# Design review: a minibinder against a YchJ-like protein

The starting design is a 71-residue minibinder set against a YchJ-like middle NTF2-like domain-containing protein from Paraglaciecola.

Target: MNVHLCFCGSERQFAQCCQPYLQGLSTPSTPEQLMRARYSAYASGHFQFVLDTYTQSQRQTLTLDHLIQSDRETQWLRLEVIDALVDPISSTGQVEFIAYYRFNNETYKMHERSTFYLEDNLWRYDSGTLFEDCGIYRPKRNDICFCGSGKKYKKCCIT

Starting binder: MKLSAREKVKIFAERNKAFSEAAAEDLAREIDENPDEDLEDIVKRIFKKYYGKGGTLGQLMMRKLVHYLNE

Computed backbone of the complex, before any changes:
């Protein structure tokens, strides 16, 4: 069995992190767990999981094809979870993350604060607000590489 | 013959069903009315209006549209 670290950047094995959620064997119990699972779903092509985990109101206007087409030609590189909050009184959650992806030979930074609600005791993704620092991401040659390797960019993902 | 921005917007909407006809028409009008404005800024404005809470899906669709308009 090949050992694969989870797409979500938790540094746990995929089989011990997001894979059970994507397979329907377990259910995320926090907004952060759901967010990490949705990222892993995008990165691995599990778009039915992405669709099924939207809030009911958002699902009314989405199709599986919308998700597949939006992700076409996108290569997900890294996820970093910045913060995660749950308000137990209102049963709402917020997760702030940065994701890096490649599209058309450019690297992009997506920085989002995502909103989650409980529906029938299951966490659901509703919406996200993007930060102003989204866009083309061109690290300097001597910066630590965004992929998480610990190498300088010039010795890692620059080529 | 090179396609106009309006033609490209129409084609993009046909290929990307999540991009509504209303958003496409508004985008095309804004491009025609603002010939000196950067295309990415116009697209961002339209996407905020129609997909401001769209998060990941909205961002990915916007990126693809800006790329296509600049081909």
């Amino acid at each position: 069995m090949n050992v694969h670290l989870c797409f979500c950047g938790s540094e746990r094995q995929f089989a011990q992190c997001c894979q059970p959620y994507l397979q329907g064997l377990s259910t995320p119990s926090t907004p952060e767990q759901l967010m990490r699972a949705r990222y892993s779903a995008y990165a691995s092509g599990h778009f039915q999981f992405v669709l099924d985990t939207y809030t009911q109101s958002q699902r009314q206007t989405l199709t599986l094809d919308h998700l597949i087409q939006s992700d076409r030609e996108t290569q997900w590189l890294r996820l970093e979870v910045i913060d995660a909050l749950v308000d137990p009184i209102s049963s709402t959650g917020q997760v702030e993350f940065i994701a890096y992806y490649r599209f058309n030979n450019e690297t992009y930074k997506m920085h989002e604060r995502s909103t989650f609600y409980l529906e029938d005791n299951l966490w659901r993704y509703d919406s996200g607000t993007l930060f102003e620092d989204c866009g083309i991401y061109r690290p300097k040659r001597n910066d630590i590489c965004f992929c998480g390797s610990g190498k300088k960019y010039k010795k890692c993902c620059i080529t | 013959m090179k396609l106009s921005a309006r033609e490209k917007v129409k084609i993009f909407a046909e290929r990307n069903k999540a991009f509504s006809e209303a958003a496409a028409e508004d985008l095309a009008r804004e491009i025609d009315e603002n010939p000196d404005e950067d295309l990415e800024d116009i697209v961002k404005r339209i996407f905020k209006k129609y997909y401001g809470k769209g998060g990941t899906l909205g961002q990915l669709m916007m990126r693809k549209l800006v790329h296509y308009l600049n081909e």

All structures and effects on binding described here come from computation, not from experiment.

The binder docks through helix 4 and the preceding loop, where K53 and G55 form backbone hydrogen bonds with target G128. Binder T56 hydrogen-bonds to target E112 and, with L60, covers target W76 and M110. Further along, binder Q59 meets target M110 and L130, while binder R63, K64 and H67 gather around target F103. This design is the first baseline.

## Q59V/R63F

Q59V/R63F leaves predicted binding about the same, so the baseline stays. Valine keeps glutamine's packing partners, while phenylalanine holds target Y108 and trades F103 for C134 and G135. Hydrogen bonds from binder G55 and T56 disappear, possibly offsetting the new packing.

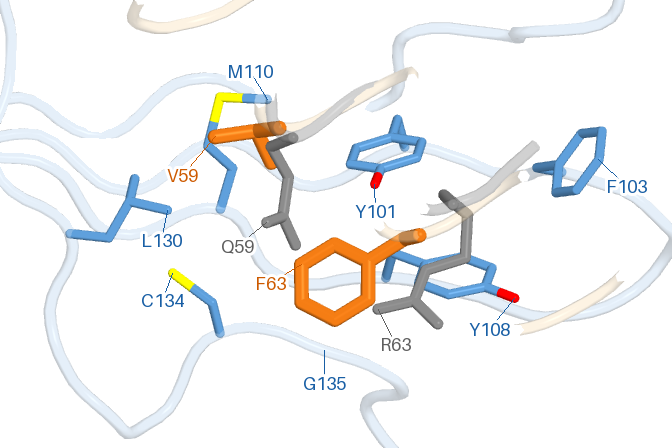
Q59V/R63F near target Y108, M110 and C134, with old side chains gray, new ones orange and target residues blue. Here and below, any dashes link polar atoms that lie close in one sampled model; a bond that most other predictions lack is treated as absent in the text.

## L60H/R63N

Predicted binding is far weaker with L60H/R63N. Neither new residue can be placed reliably. Polar histidine may suit leucine's site against target W76, Y101 and M110 poorly, but the mutations' effects cannot be separated.

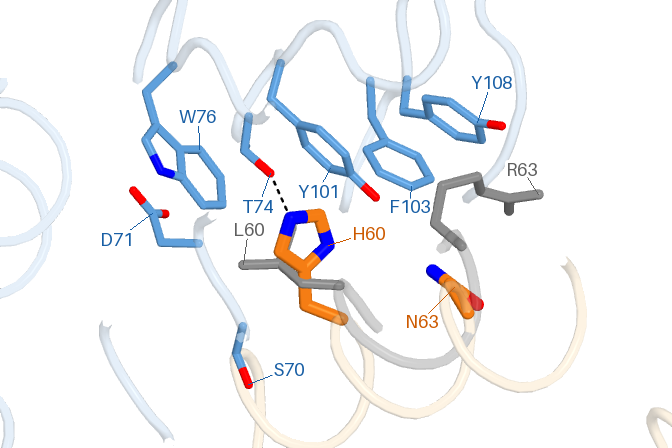
L60H/R63N near target W76, Y101 and F103.

## Q59I

Q59I weakens predicted binding. Isoleucine retains target M110 and L130 and reaches C134, but binder G55 and T56 lose their backbone hydrogen bonds, and T56 leaves target M110. The extra packing apparently fails to repay this disturbance near the helix's start.

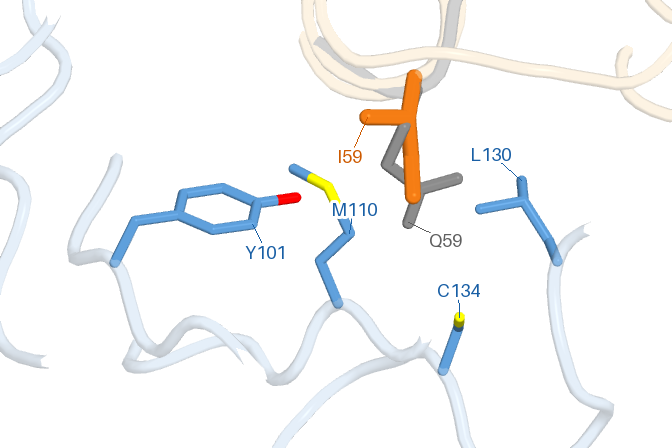
Q59I beside target M110, L130 and C134.

## G55S

With G55S, predicted binding is weaker. The loop glycine bonds to the backbone of target G128, whereas serine's placement is uncertain. This turn may need glycine's small size or backbone freedom.

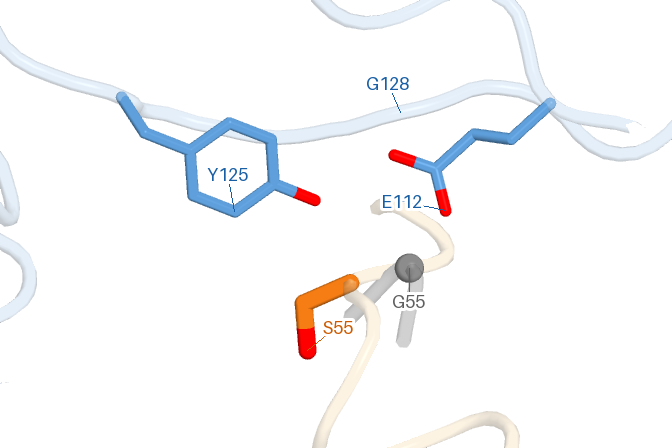
G55S near target E112, Y125 and G128.

## G52N/L57I

G52N/L57I makes little difference to predicted binding and is not kept. Loop position 52 only grazes target G128 either way. In the helix, isoleucine adds target L62 to the existing L67 contact, while binder G55 and T56 lose their hydrogen bonds.

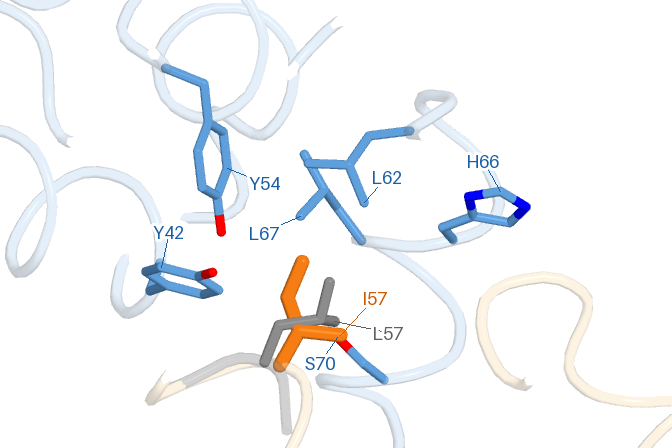
L57I beside target L62, H66 and L67.

## R63L

The R63L mutant has weaker predicted binding. Arginine lies against target F103 and Y108, but leucine has no dependable modelled position, so contacts cannot explain the loss.

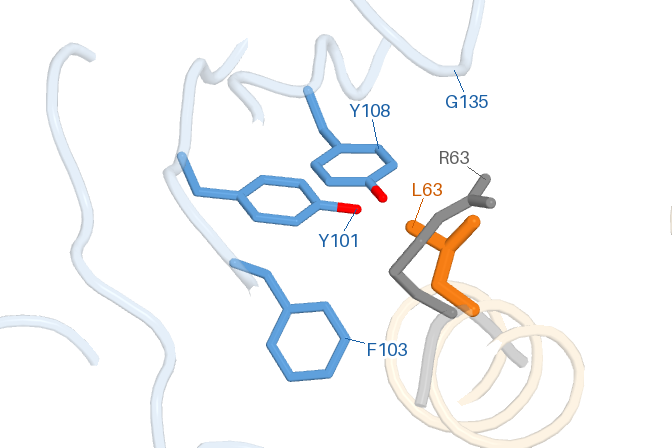
R63L near target Y101, F103 and Y108.

## L57W/R63F

Together, L57W/R63F weaken predicted binding. Tryptophan adds target L62, and phenylalanine exchanges target F103 and Y108 for L130, C134 and G135. Binder G55 loses its bond to target G128, and the T56 side chain its bond to target E112. The bulky rings may seat the helix less well.

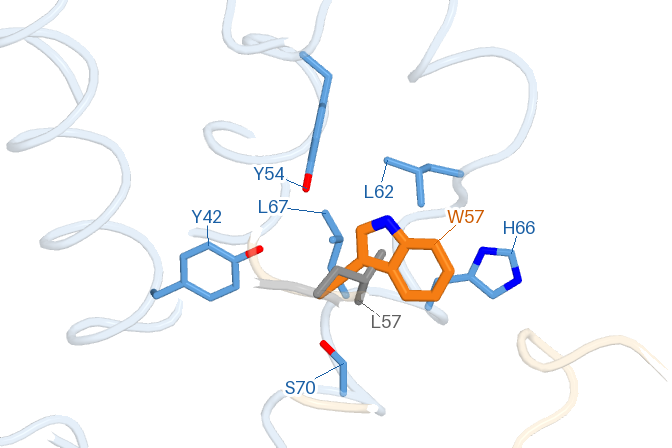
L57W beside target Y42, L62 and L67.

## G55R

G55R makes predicted binding much weaker. No trustworthy pose shows whether the backbone bond to target G128 survives. Arginine costs more than serine here, consistent with a loop position that has little room for a side chain.

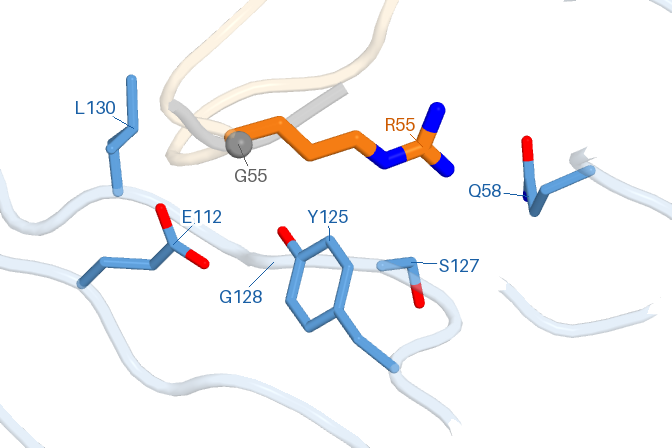
G55R laid onto the baseline's pose, near target E112, S127 and G128.

## Q59H

Predicted binding is stronger with Q59H, which becomes the baseline. Histidine keeps target M110 and L130 and adds both packing and a hydrogen bond with Y101. Binder R63 also gains contact with target Y101 and a hydrogen bond to T74. A flat ring with polar nitrogens seems well matched to a site where a tyrosine borders hydrophobic side chains.

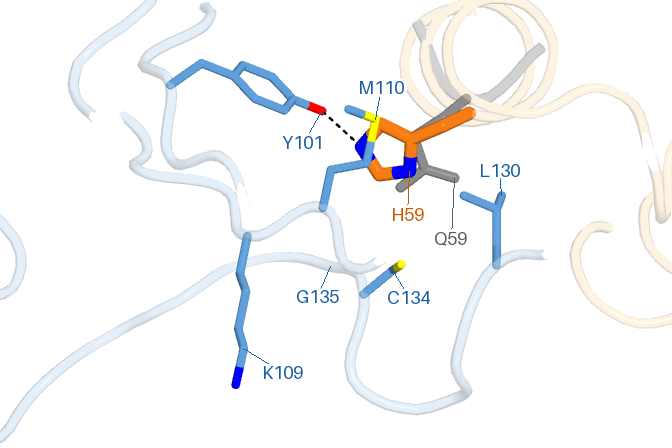
Q59H beside target Y101, M110 and L130.

## R63A/K64Q

Against the Q59H baseline, R63A/K64Q gives weaker predicted binding. Alanine gives up arginine's contacts with target T74 and F103, while glutamine preserves lysine's bonds to the backbone of target Q69 and S70. Binder T56 loses its side-chain bond to target E112. New hydrogen bonds from binder E40 and K44 apparently do not compensate.

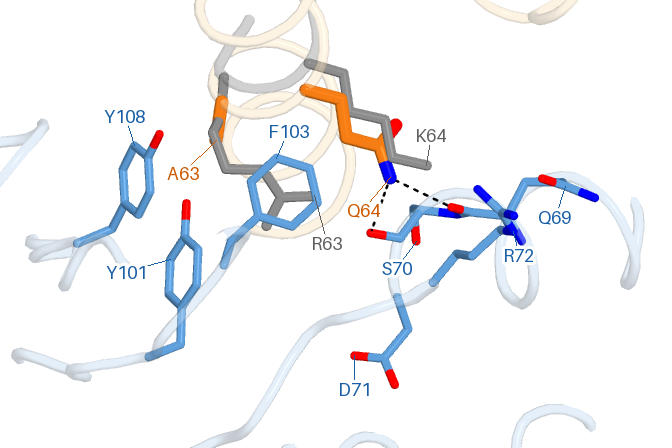
R63A/K64Q near target Q69, S70, F103 and Y108.

## G54Y

Predicted binding is essentially unchanged by G54Y, and the baseline stands. Binder G54 bonds to the backbone of target G128 in this baseline, whereas tyrosine merely brushes Y125 and G128. This loop position seems more tolerant of bulk than position 55.

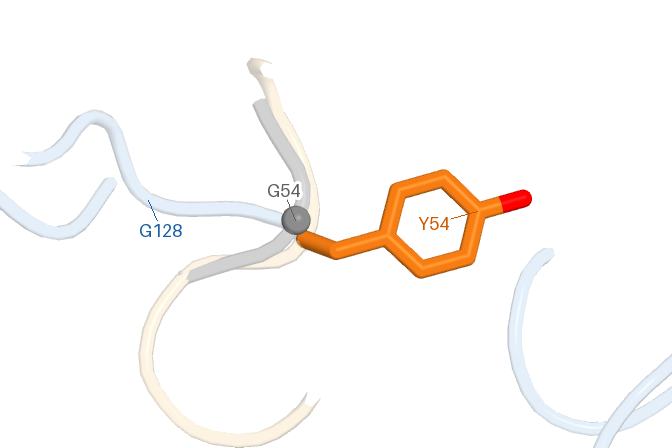
G54Y beside target G128.

## K17E/R63F

K17E/R63F strengthens predicted binding, and both mutations join the baseline. In a separate loop, lysine hardly reaches the target, but glutamate rests against target Q69 and hydrogen-bonds to it, despite the like charge of D65 nearby. Phenylalanine lies on target Y108, C134 and G135, and binder K64 takes over the bond to target T74. The earlier mutants containing R63F bring no gain, so K17E or the H59 background may matter, but no mutant isolates the cause.

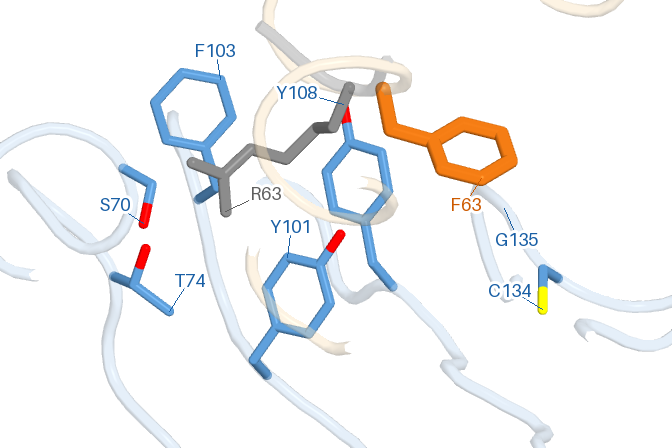
R63F near target Y108, C134 and G135.

## M61I/F63Y

M61I/F63Y yields weaker predicted binding. Helix position 61 stays at the margin, by target S70. Tyrosine keeps phenylalanine's packing and adds a bond to the backbone of target C134. However, the binder's E17 side chain leaves target Q69, and binder T56 leaves target W76. These losses may outweigh the added hydrogen bonding, and either mutation could be responsible.

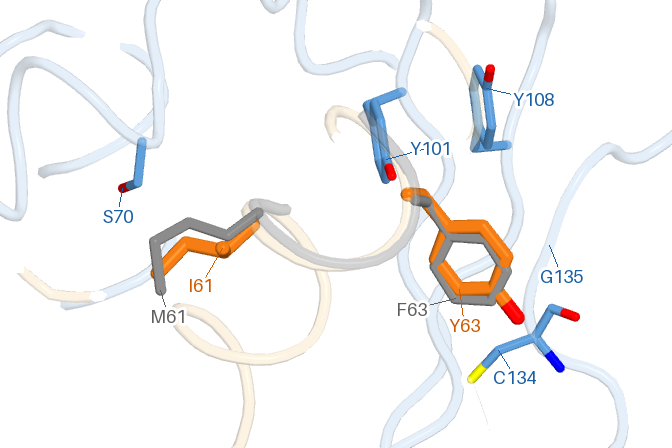
M61I/F63Y near target S70, Y108 and C134.

## L60F

Predicted binding becomes far weaker with L60F. The ring keeps leucine's contacts with target S70, W76 and Y101 and adds T74, yet binder E17 loses its hold on target Q69. An oversized residue in the middle of the interface may shift the binder, though the local contacts do not explain so large a drop.

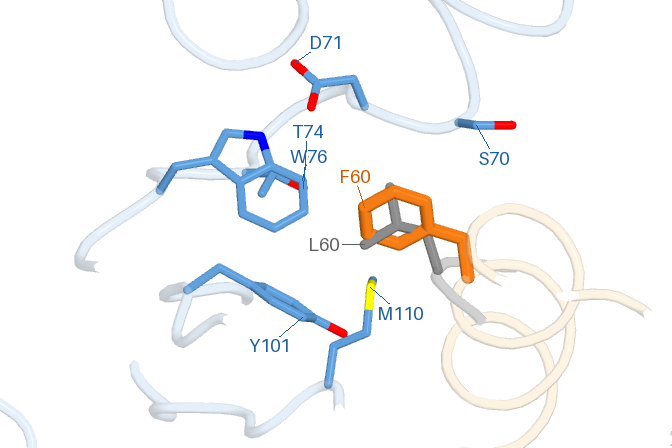
L60F among target S70, T74, W76 and Y101.

## E17P/H59V

The E17P/H59V mutant shows much weaker predicted binding. Proline abandons the contacts with target Q69, and valine retains target M110 and L130 but loses Y101 and C134. Both mutations remove hydrogen bonds, so both plausibly contribute.

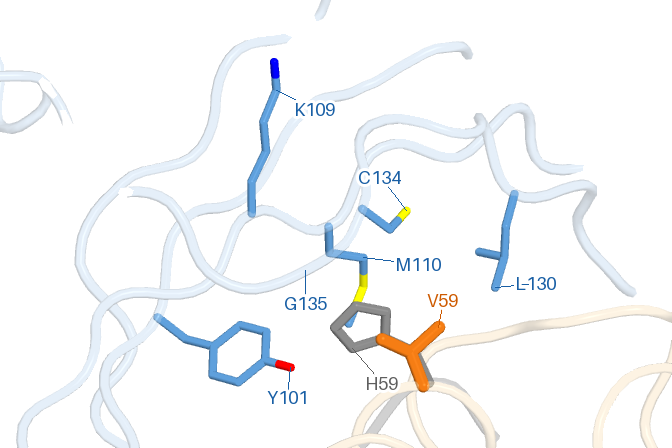
H59V near target Y101, M110 and L130.

## G54A

G54A gives stronger predicted binding and is carried forward. Like glycine in this baseline, alanine only skims target Y125 and G128, but binder T56 regains its side-chain hydrogen bond to target E112. The benefit may be indirect, with alanine restricting the loop and helping to position the helix.

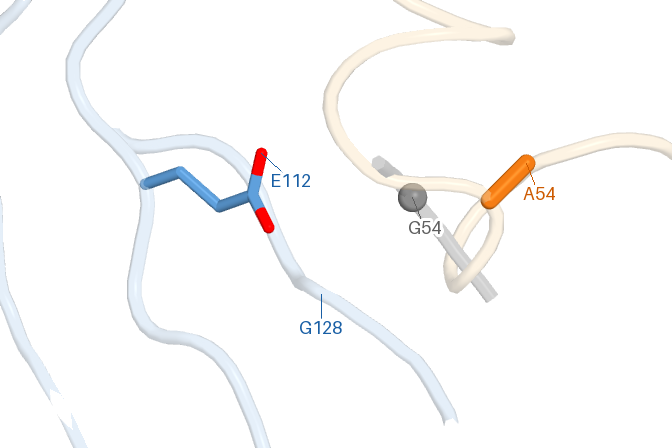
G54A near target E112 and G128.

## K17E/G54A/Q59H/R63F and what the target wants

The best design overall carries K17E/G54A/Q59H/R63F. Its predicted binding is far stronger than the starting design's, and its interface is modelled with confidence.

Final binder: MKLSAREKVKIFAERNEAFSEAAAEDLAREIDENPDEDLEDIVKRIFKKYYGKAGTLGHLMMFKLVHYLNE

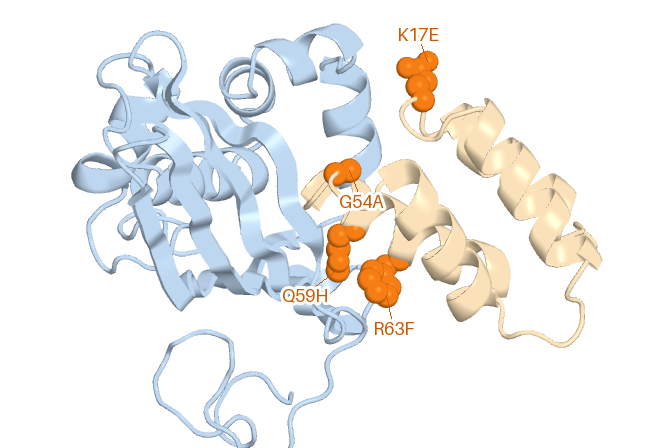
The final complex, with the target pale blue, the binder pale orange and the K17E/G54A/Q59H/R63F side chains as orange spheres.

The predictions favor an interface carried by helix 4. Binder T56 bonds to target E112, and a moderately sized hydrophobic residue, L60, sits against target W76 and Y101. Position 59 does best with histidine, which both packs and hydrogen-bonds to target Y101. Phenylalanine at 63 is favored in combination with glutamate at 17, which reaches target Q69. Binder K64 and H67 supply further hydrogen bonds, though neither is tested alone.

In the loop along target G128, the predictions favor alanine at 54 and glycine at 55. They argue against a side chain at 55, phenylalanine at 60, isoleucine at 59 and leucine at 63. Extra local packing is no assurance of stronger predicted binding, especially when it costs hydrogen bonds to target G128, E112 or Q69.